# Reshaping an antibody interface on a HigA2-like domain

The surface this antibody Fv covers is mostly helical, with exposed aromatic side chains among charged and polar ones and a short loop alongside. It belongs to a HigA2-like helix-turn-helix domain-containing protein from Paraglaciecola. Binding has not been measured: every structure and effect described here is a computed prediction.

Target sequence: MNLSYDNIFDAVSESPEQALLDKKCSDLMIEIHGMLDLKNAPIKTIVQALGLTPEQARKLAKGKTEKFSFYELQTFVERLSPCIK

Starting Fv: VH: EVQLQESGPSLVKPSQTLSLTCSVTGDSISSGLWSWIRKFPGNKLEYMGYILSSGSTKYHPSLKSRISITRDTSKNQYYLQLNSVTTEDTATYYCASNPRGVWGAGTTVTVSS VL: DIVLTQSPATLSVTPGDSVSLSCRASQSVSVFLHWYQQKSHESPRLLIKYADTRASGIPSRFSGSGSGTDFTLSINSVETEDFGMYFCQQNRYFPRTFGGGTKLEIK

Predicted starting complex, target first:
């Protein structure tokens, strides 16, 4: 597990539904990293690619997934994907 | 709880600009993702685009040259502007909060001379 | 655009019947497929998000399944308030797209 995402899976989840959501968010973060190399991308690249503020981009790059909803993380995947047609 | 309401003209002439307002209550538009969607006669839905909390937008490619989505966080409103309309822009226009799956009631706009 | 093809176009049933509505995507949308209900003169209502997760307040008779290209909305024991239009919607690829709808009507 990448150190930037270890706290996603810690024992703070209170319910099976929350644990499943935390897992889904972690999986989306892995996909975002595969598309945008968050460890090495300049902050301005993340800002432009995802339509984030610099502060939001820094939080994402540090793996602070708890600051983003599942819907927000999915929107980032959508934005990083090529438009179809 | 969260409610969205569209407002604007019901009749617009060809070549003019269609301007709509979405008023949001029960949540702040300074976070989240806020959309415009339209339903044509015949019940076909088209996702027009969205605005993010950062002010960044994304538009349907077929509309990119004529669409603008903007916001005023102090009024908790966001806006649709569609330039150079034709009769093919006749539709019911909805604003929507996509994270919650909540839509406004819709406003029907007819483009006719 | 990702084309979402819904079938059947119309489904006529008696209250108490169990039914399945189909949505097929022209290419994989993973689990990023959502189901809406729209009754006459109402706003669309989110039923199922991410293929299989009921939205808040949605009765348990609604369930969703599928991933990739083939998705199903199931209604176990249809009630009279369930009649109306059902749309699927994907947000894996932009532009986000909707299916053409299935009309659920009383037999």
């Amino acid at each position: 597990m990448n150190l930037s995402y270890d706290n996603i899976f810690d024992a703070v989840s209170e319910s099976p539904e929350q644990a499943l959501l935390d897992k889904k968010c972690s999986d989306l973060m892995i996909e975002i990293h595969g598309m945008l190399d968050l460890k090495n991308a300049p902050i301005k690249t993340i800002v432009q690619a995802l339509g984030l503020t610099p502060e939001q981009a820094r939080k994402l790059a540090k793996g602070k997934t708890e600051k983003f909803s599942f819907y927000e993380l999915q929107t980032f995947v959508e934005r990083l994907s090529p438009c179809i047609k | 709880e969260v409610q969205l309401q569209e407002s604007g003209p019901s009749l617009v002439k060809p070549s003019q600009t269609l301007s709509l307002t979405c008023s949001v209550t029960g949540d702040s538009i300074s976070s989240g993702l806020w959309s415009w969607i339209r339903k044509f006669p015949g019940n076909k839905l088209e996702y027009m685009g969205y605005i993010l909390s950062s002010g960044s937008t994304k538009y349907h490619p077929s509309l990119k040259s004529r669409i603008s989505i903007t916001r005023d966080t102090s009024k908790n409103q966001y806006y649709l502007q569609l330039n150079s309309v034709t009769t093919e822009d006749t539709a019911t226009y909805y604003c929507a909060s996509n994270p919650r799956g909540v839509w406004g009631a819709g406003t029907t706009v007819t483009v006719s001379s | 655009d990702i084309v979402l093809t819904q079938s059947p176009a119309t489904l006529s049933v008696t209250p108490g019947d169990s039914v399945s509505l189909s949505c097929r995507a022209s290419q994989s949308v993973s689990v990023f497929l959502h189901w809406y209900q729209q009754k006459s003169h109402e706003s669309p209502r989110l039923l199922i998000k991410y293929a299989d997760t009921r939205a808040s307040g949605i009765p348990s008779r609604f369930s969703g399944s599928g991933s990739g290209t083939d998705f199903t909305l199931s209604i176990n024991s249809v009630e009279t308030e369930d009649f109306g239009m059902y749309f699927c919607q994907q947000n894996r690829y932009f532009p986000r797209t909707f299916g053409g709808g299935t009309k659920l009507e009383i037999k």

Numbering runs sequentially along each chain. Antibody residues are marked HC (heavy chain) or LC (light chain), and unmarked residues belong to the target. Initially, the HC meets Gly51, Leu52, Tyr71, Thr75 and Arg79, while the LC contacts include Glu31, Phe70, Gln74, Glu78 and Ser81. Each design is built on, and compared with, the best so far, called the baseline.

## Design 1: HC K58R, HC P99D and LC F32Q

The predicted verdict on HC K58R, HC P99D and LC F32Q together is an improved binder. HC Lys58 only grazes Arg79 and Cys83, whereas arginine forms a salt bridge with Glu78 and hydrogen-bonds to its backbone. In CDR-H3, aspartate trades proline's packing on Tyr71 for faint contacts with Ser69, Tyr71 and Glu72. In CDR-L1, glutamine gives up phenylalanine's contact with Phe70 but still packs on Gln74 and adds a hydrogen bond to its backbone.

The new polar contacts may help, although no single swap can be credited. All three enter the baseline.

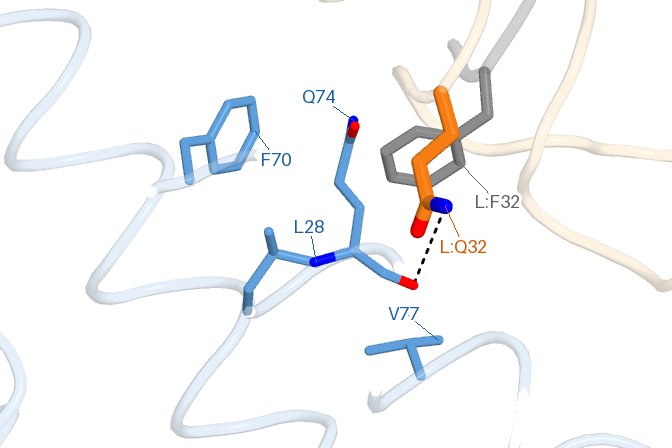
LC F32Q beside Phe70, Gln74 and Val77, with the old side chain gray, the new one orange and target residues blue. Here and below, any dashes link polar atoms that lie close in one sampled model; some don't hold up in repeat predictions, and the text doesn't count them.

## Design 2: HC L52K

Modeling suggests that HC L52K costs the binder much of its affinity. The CDR-H2 leucine rests against Gly51 and Arg79, and with lysine no reliable pose emerges. Replacing a nonpolar contact with a positive charge beside Arg79 is a plausible cause.

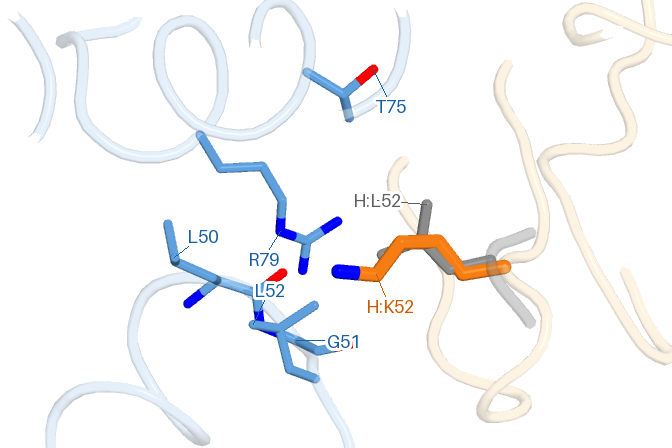
HC L52K overlaid near Gly51, Leu52 and Arg79.

## Design 3: HC S56N and LC D52T

Applied together, HC S56N and LC D52T are predicted to be highly detrimental to binding. In the baseline, HC Ser56 sits against Gly51 and hydrogen-bonds to Arg79, while LC Asp52 forms a salt bridge with Lys24. The variant cannot be placed with confidence. Asparagine may crowd the loop, and threonine lacks the charge to pair with lysine.

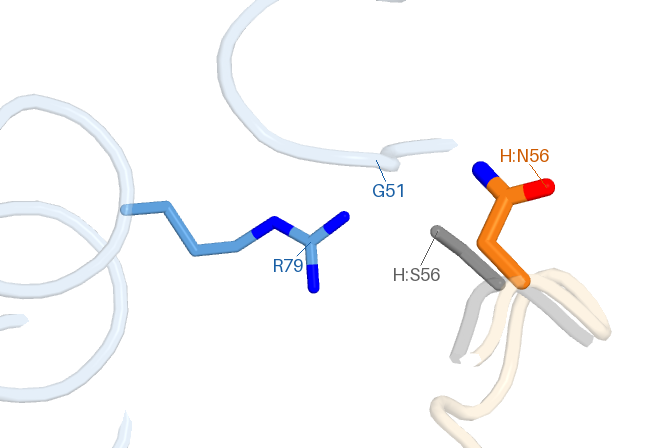
HC S56N overlaid near Gly51 and Arg79.

## Design 4: HC G32L and HC R58K

For HC G32L with HC R58K, the computed verdict is a greatly improved binder. In CDR-H1, glycine makes no steady contact, and leucine merely brushes Ser69 and Glu72. Restoring HC Lys58 removes the salt bridge to Glu78, and the hydrogen bonds from HC Tyr50 to Glu78 and from LC Gln32 to Gln74 also disappear.

These contacts do not explain the gain. Leucine might stiffen the loop, but neither swap is tested alone. Both enter the baseline.

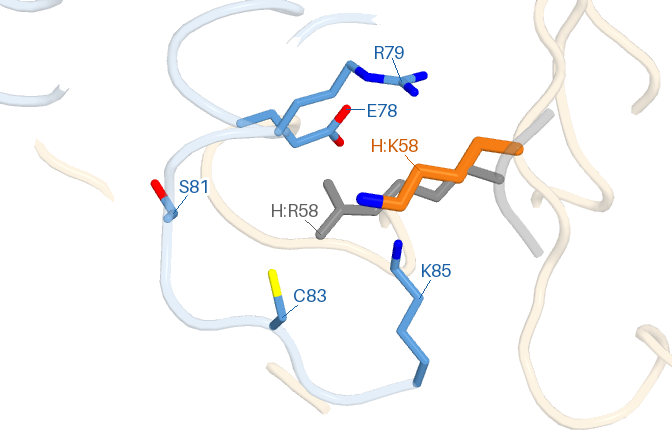
HC R58K beside Glu78 and Arg79.

## Design 5: LC R92W

Upon LC R92W, modeling suggests a steep loss of affinity. This CDR-L3 arginine forms a salt bridge with Glu31, packs on Val77 and hydrogen-bonds to Ser81. Tryptophan instead lies against Leu50, Gly51 and Arg79 in a different pose. The original site probably suits a long, flexible, charged side chain better than a rigid ring.

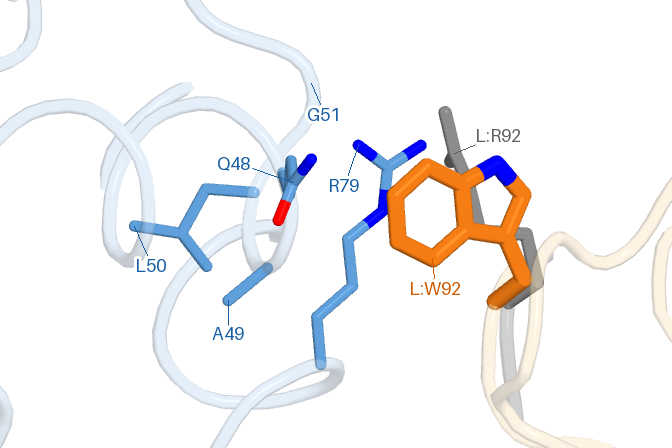
LC R92W overlaid near Leu50, Gly51 and Arg79.

## Design 6: HC Y50H, HC N98K and LC R96M

The combination of HC Y50H, HC N98K and LC R96M is predicted to harm binding severely. HC Tyr50 contacts Thr75 and Arg79, and HC Asn98 hydrogen-bonds to Tyr71. LC Arg96 hydrogen-bonds to Tyr71 and Thr75 and forms a salt bridge with Glu78. No dependable pose remains after the swaps. Methionine cannot reproduce arginine's polar network, but the other two changes may also contribute.

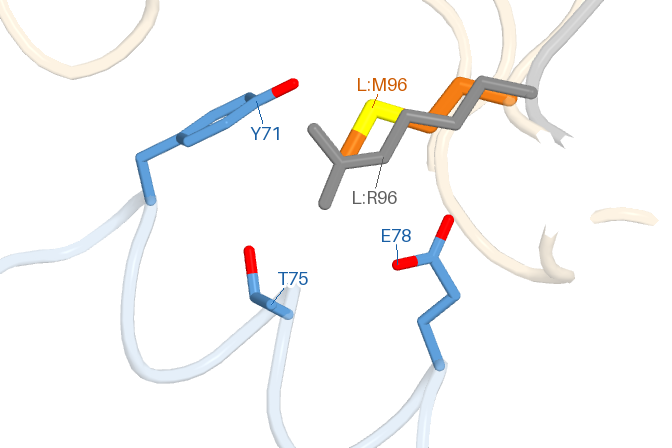
LC R96M overlaid near Tyr71, Thr75 and Glu78.

## Design 7: LC D52S

The predicted verdict on LC D52S is an impaired binder. Aspartate in CDR-L2 pairs with Lys24, which the neutral serine scarcely reaches. Because this swap stands alone, it supports a useful role for that salt bridge.

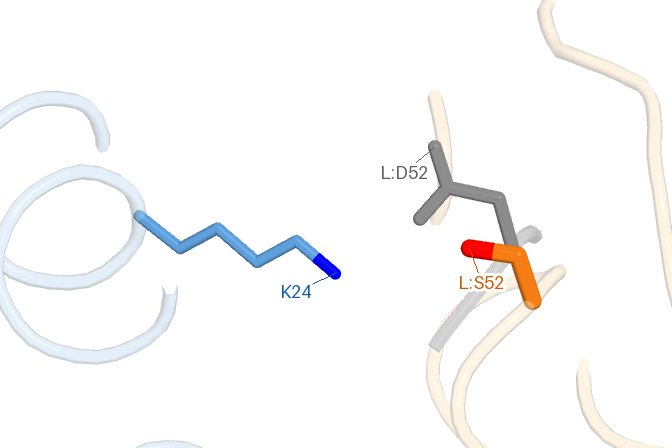
LC D52S beside Lys24.

## Design 8: LC R92I, LC Y93T and LC R96K

Modeling suggests that affinity falls sharply with LC R92I, LC Y93T and LC R96K. The Fv adopts another pose, with LC Ile92 at Arg79, away from the arginine's former partners. LC Thr93 loses tyrosine's packing on Ser81. LC Lys96 still touches Glu78 but lacks the salt bridge and the bonds to Tyr71 and Thr75. Charge alone may be a poor substitute for arginine's several hydrogen-bond donors.

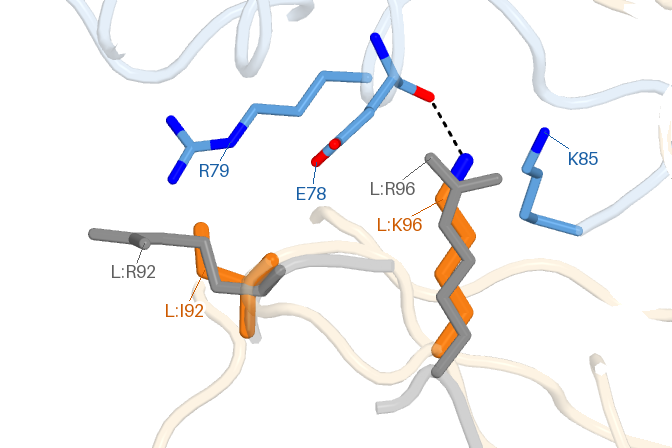
LC R92I and LC R96K overlaid near Glu78 and Arg79.

## Design 9: HC S56H and LC R96Y

Applied to the baseline, HC S56H and LC R96Y are expected to weaken binding greatly. Rings replace the small serine against Gly51 and the arginine paired with Glu78, and the pose becomes uncertain. Crowding at the loop, loss of the charge pair, or both could be responsible.

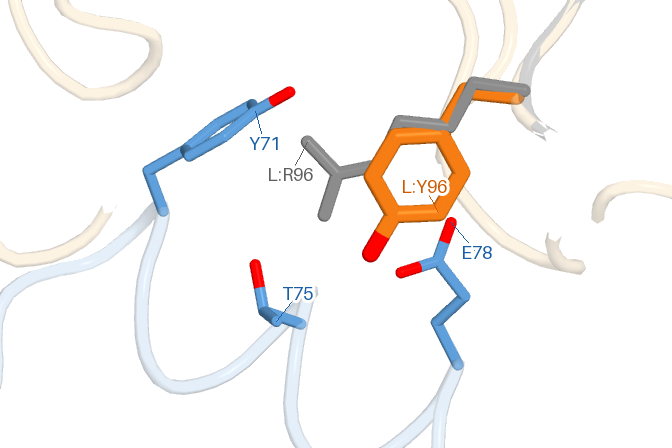
LC R96Y overlaid near Tyr71, Thr75 and Glu78.

## Design 10: LC R92K, LC Y93H and LC F94M

For LC R92K, LC Y93H and LC F94M, the modeled verdict is a badly impaired binder. These CDR-L3 neighbors normally cover Glu31, Val77, Glu78 and Ser81, with LC Phe94 lying against Glu78. The variant has no trustworthy pose. Each swap looks conservative, but together they may change the loop's fit too much.

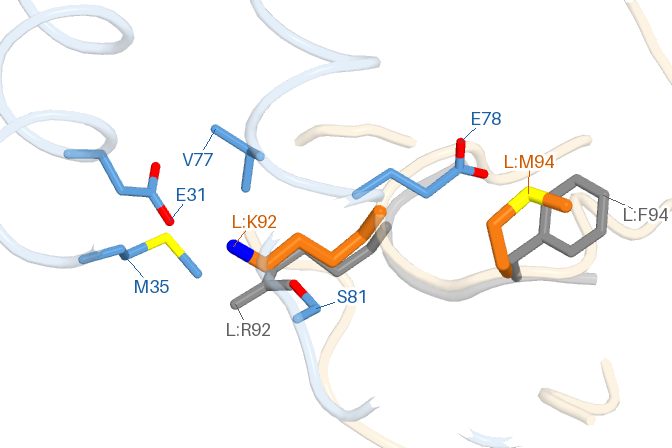
LC R92K and LC F94M overlaid near Glu31, Glu78 and Ser81.

## Design 11: LC Y50R and LC F94Y

With LC Y50R and LC F94Y, modeling suggests a large drop in affinity. LC Tyr50 spans Lys24, Leu28, Phe70 and Gln74, and LC Phe94 packs on Glu78. The variant's placement is unresolved. Arginine would remove a broad aromatic contact and bring positive charge near Lys24, though the added hydroxyl of LC Tyr94 may matter too.

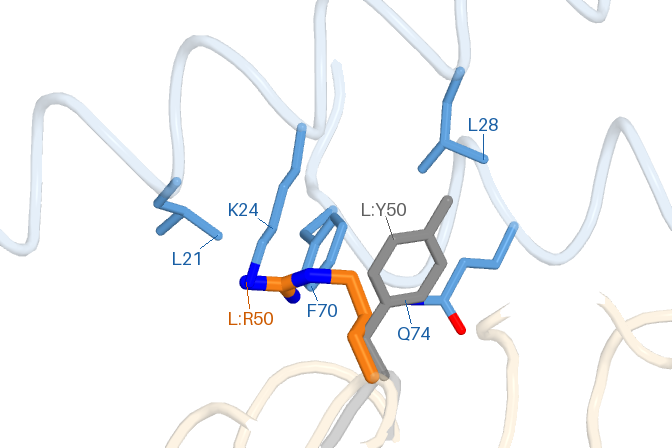
LC Y50R overlaid near Lys24, Leu28, Phe70 and Gln74.

## Design 12: HC S56R and HC D99M

Together, HC S56R and HC D99M are predicted to be strongly detrimental. In the baseline, HC Ser56 touches Gly51, and HC Asp99 hydrogen-bonds to Ser69 and packs on Tyr71. The variant binds in a different modeled orientation, with arginine near the like-charged Lys24 and methionine against Met35, Leu80, Ser81 and Ile84. Those nonpolar contacts apparently do not compensate for the original fit.

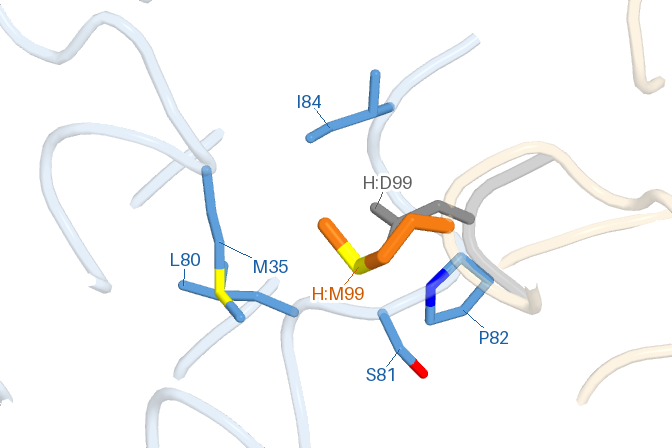
HC D99M overlaid near Met35, Leu80 and Ile84.

## Design 13: LC H34Y, LC K49V and LC D52Q

The computed verdict on LC H34Y, LC K49V and LC D52Q is a much weaker binder. The pose shifts, although tyrosine keeps histidine's hydrogen bond to Gln74 and adds packing on Tyr71. Valine loses the framework lysine's contact with Phe70, and glutamine loses the salt bridge to Lys24. LC Thr53 also releases Lys24, so this edge of the interface seems to loosen.

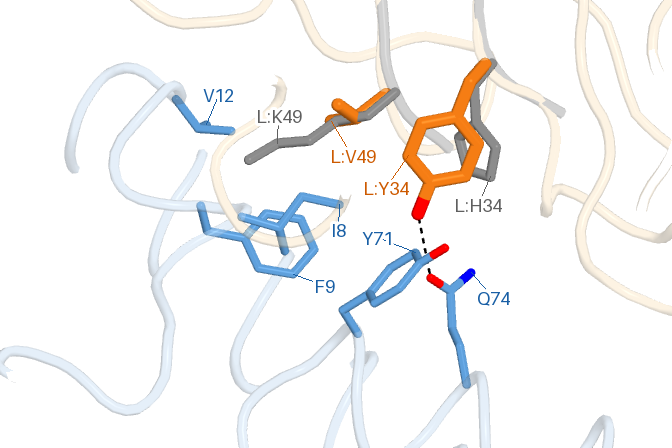
LC H34Y and LC K49V overlaid near Tyr71 and Gln74.

## Design 14: HC L33I

Modeling suggests that the binder gains affinity upon HC L33I. The CDR-H1 leucine packs on Tyr71 and Thr75, and isoleucine keeps both contacts while adding Glu72. HC Tyr50 regains its hydrogen bond to Glu78, and HC Leu52 again packs on Arg79. Branching nearer the backbone probably fits this helix face better. The swap enters the baseline.

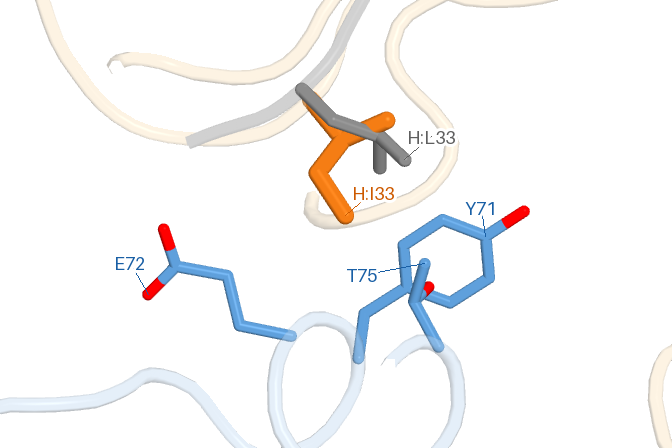
HC L33I beside Tyr71, Glu72 and Thr75.

## Design 15: HC S54Y

Applied to this baseline, HC S54Y is predicted to be very damaging to binding. The CDR-H2 serine hydrogen-bonds to the Gly51 backbone and packs on Leu52. Tyrosine ends up against Asp27 and Glu31 in another pose, suggesting that the loop contact has no room for a ring.

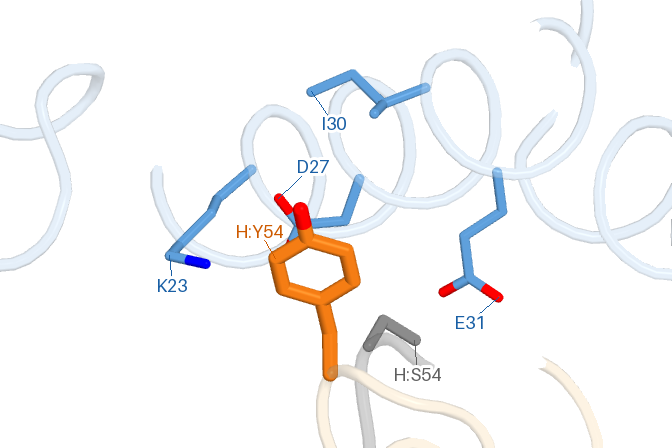
HC S54Y overlaid near Asp27 and Glu31.

## What the target favors

Design 14 is the best overall, with a confidently modeled interface and far better predicted binding than the start. It carries HC G32L, HC L33I, HC P99D and LC F32Q.

Final Fv: VH: EVQLQESGPSLVKPSQTLSLTCSVTGDSISSLIWSWIRKFPGNKLEYMGYILSSGSTKYHPSLKSRISITRDTSKNQYYLQLNSVTTEDTATYYCASNDRGVWGAGTTVTVSS VL: DIVLTQSPATLSVTPGDSVSLSCRASQSVSVQLHWYQQKSHESPRLLIKYADTRASGIPSRFSGSGSGTDFTLSINSVETEDFGMYFCQQNRYFPRTFGGGTKLEIK

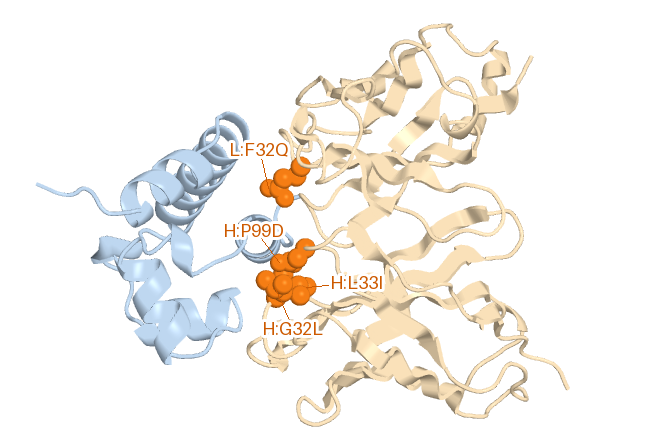
The final complex, with the target pale blue, the binder pale orange and side chains that differ from the start as orange spheres.

The predictions favor close packing and hydrogen bonding along the helix from Phe70 to Ser81. HC Ile33 suits Tyr71, Glu72 and Thr75, while LC Arg96 links Tyr71, Thr75 and Glu78. HC Tyr50, HC Asn98, HC Asp99, LC Gln32 and LC His34 supply further contacts, and aromatic LC Tyr50 covers Leu28 and Phe70. Several of these are changed only in combination, so their individual worth is uncertain.

At the edges, the models favor an acid at LC 52 for Lys24, arginine at LC 92 beside Val77 and Ser81, leucine at HC 52 against Arg79, and small serines at HC 54 and HC 56 by Gly51. They disfavor bulk at that loop, lysine at HC 52, and replacing either CDR-L3 arginine.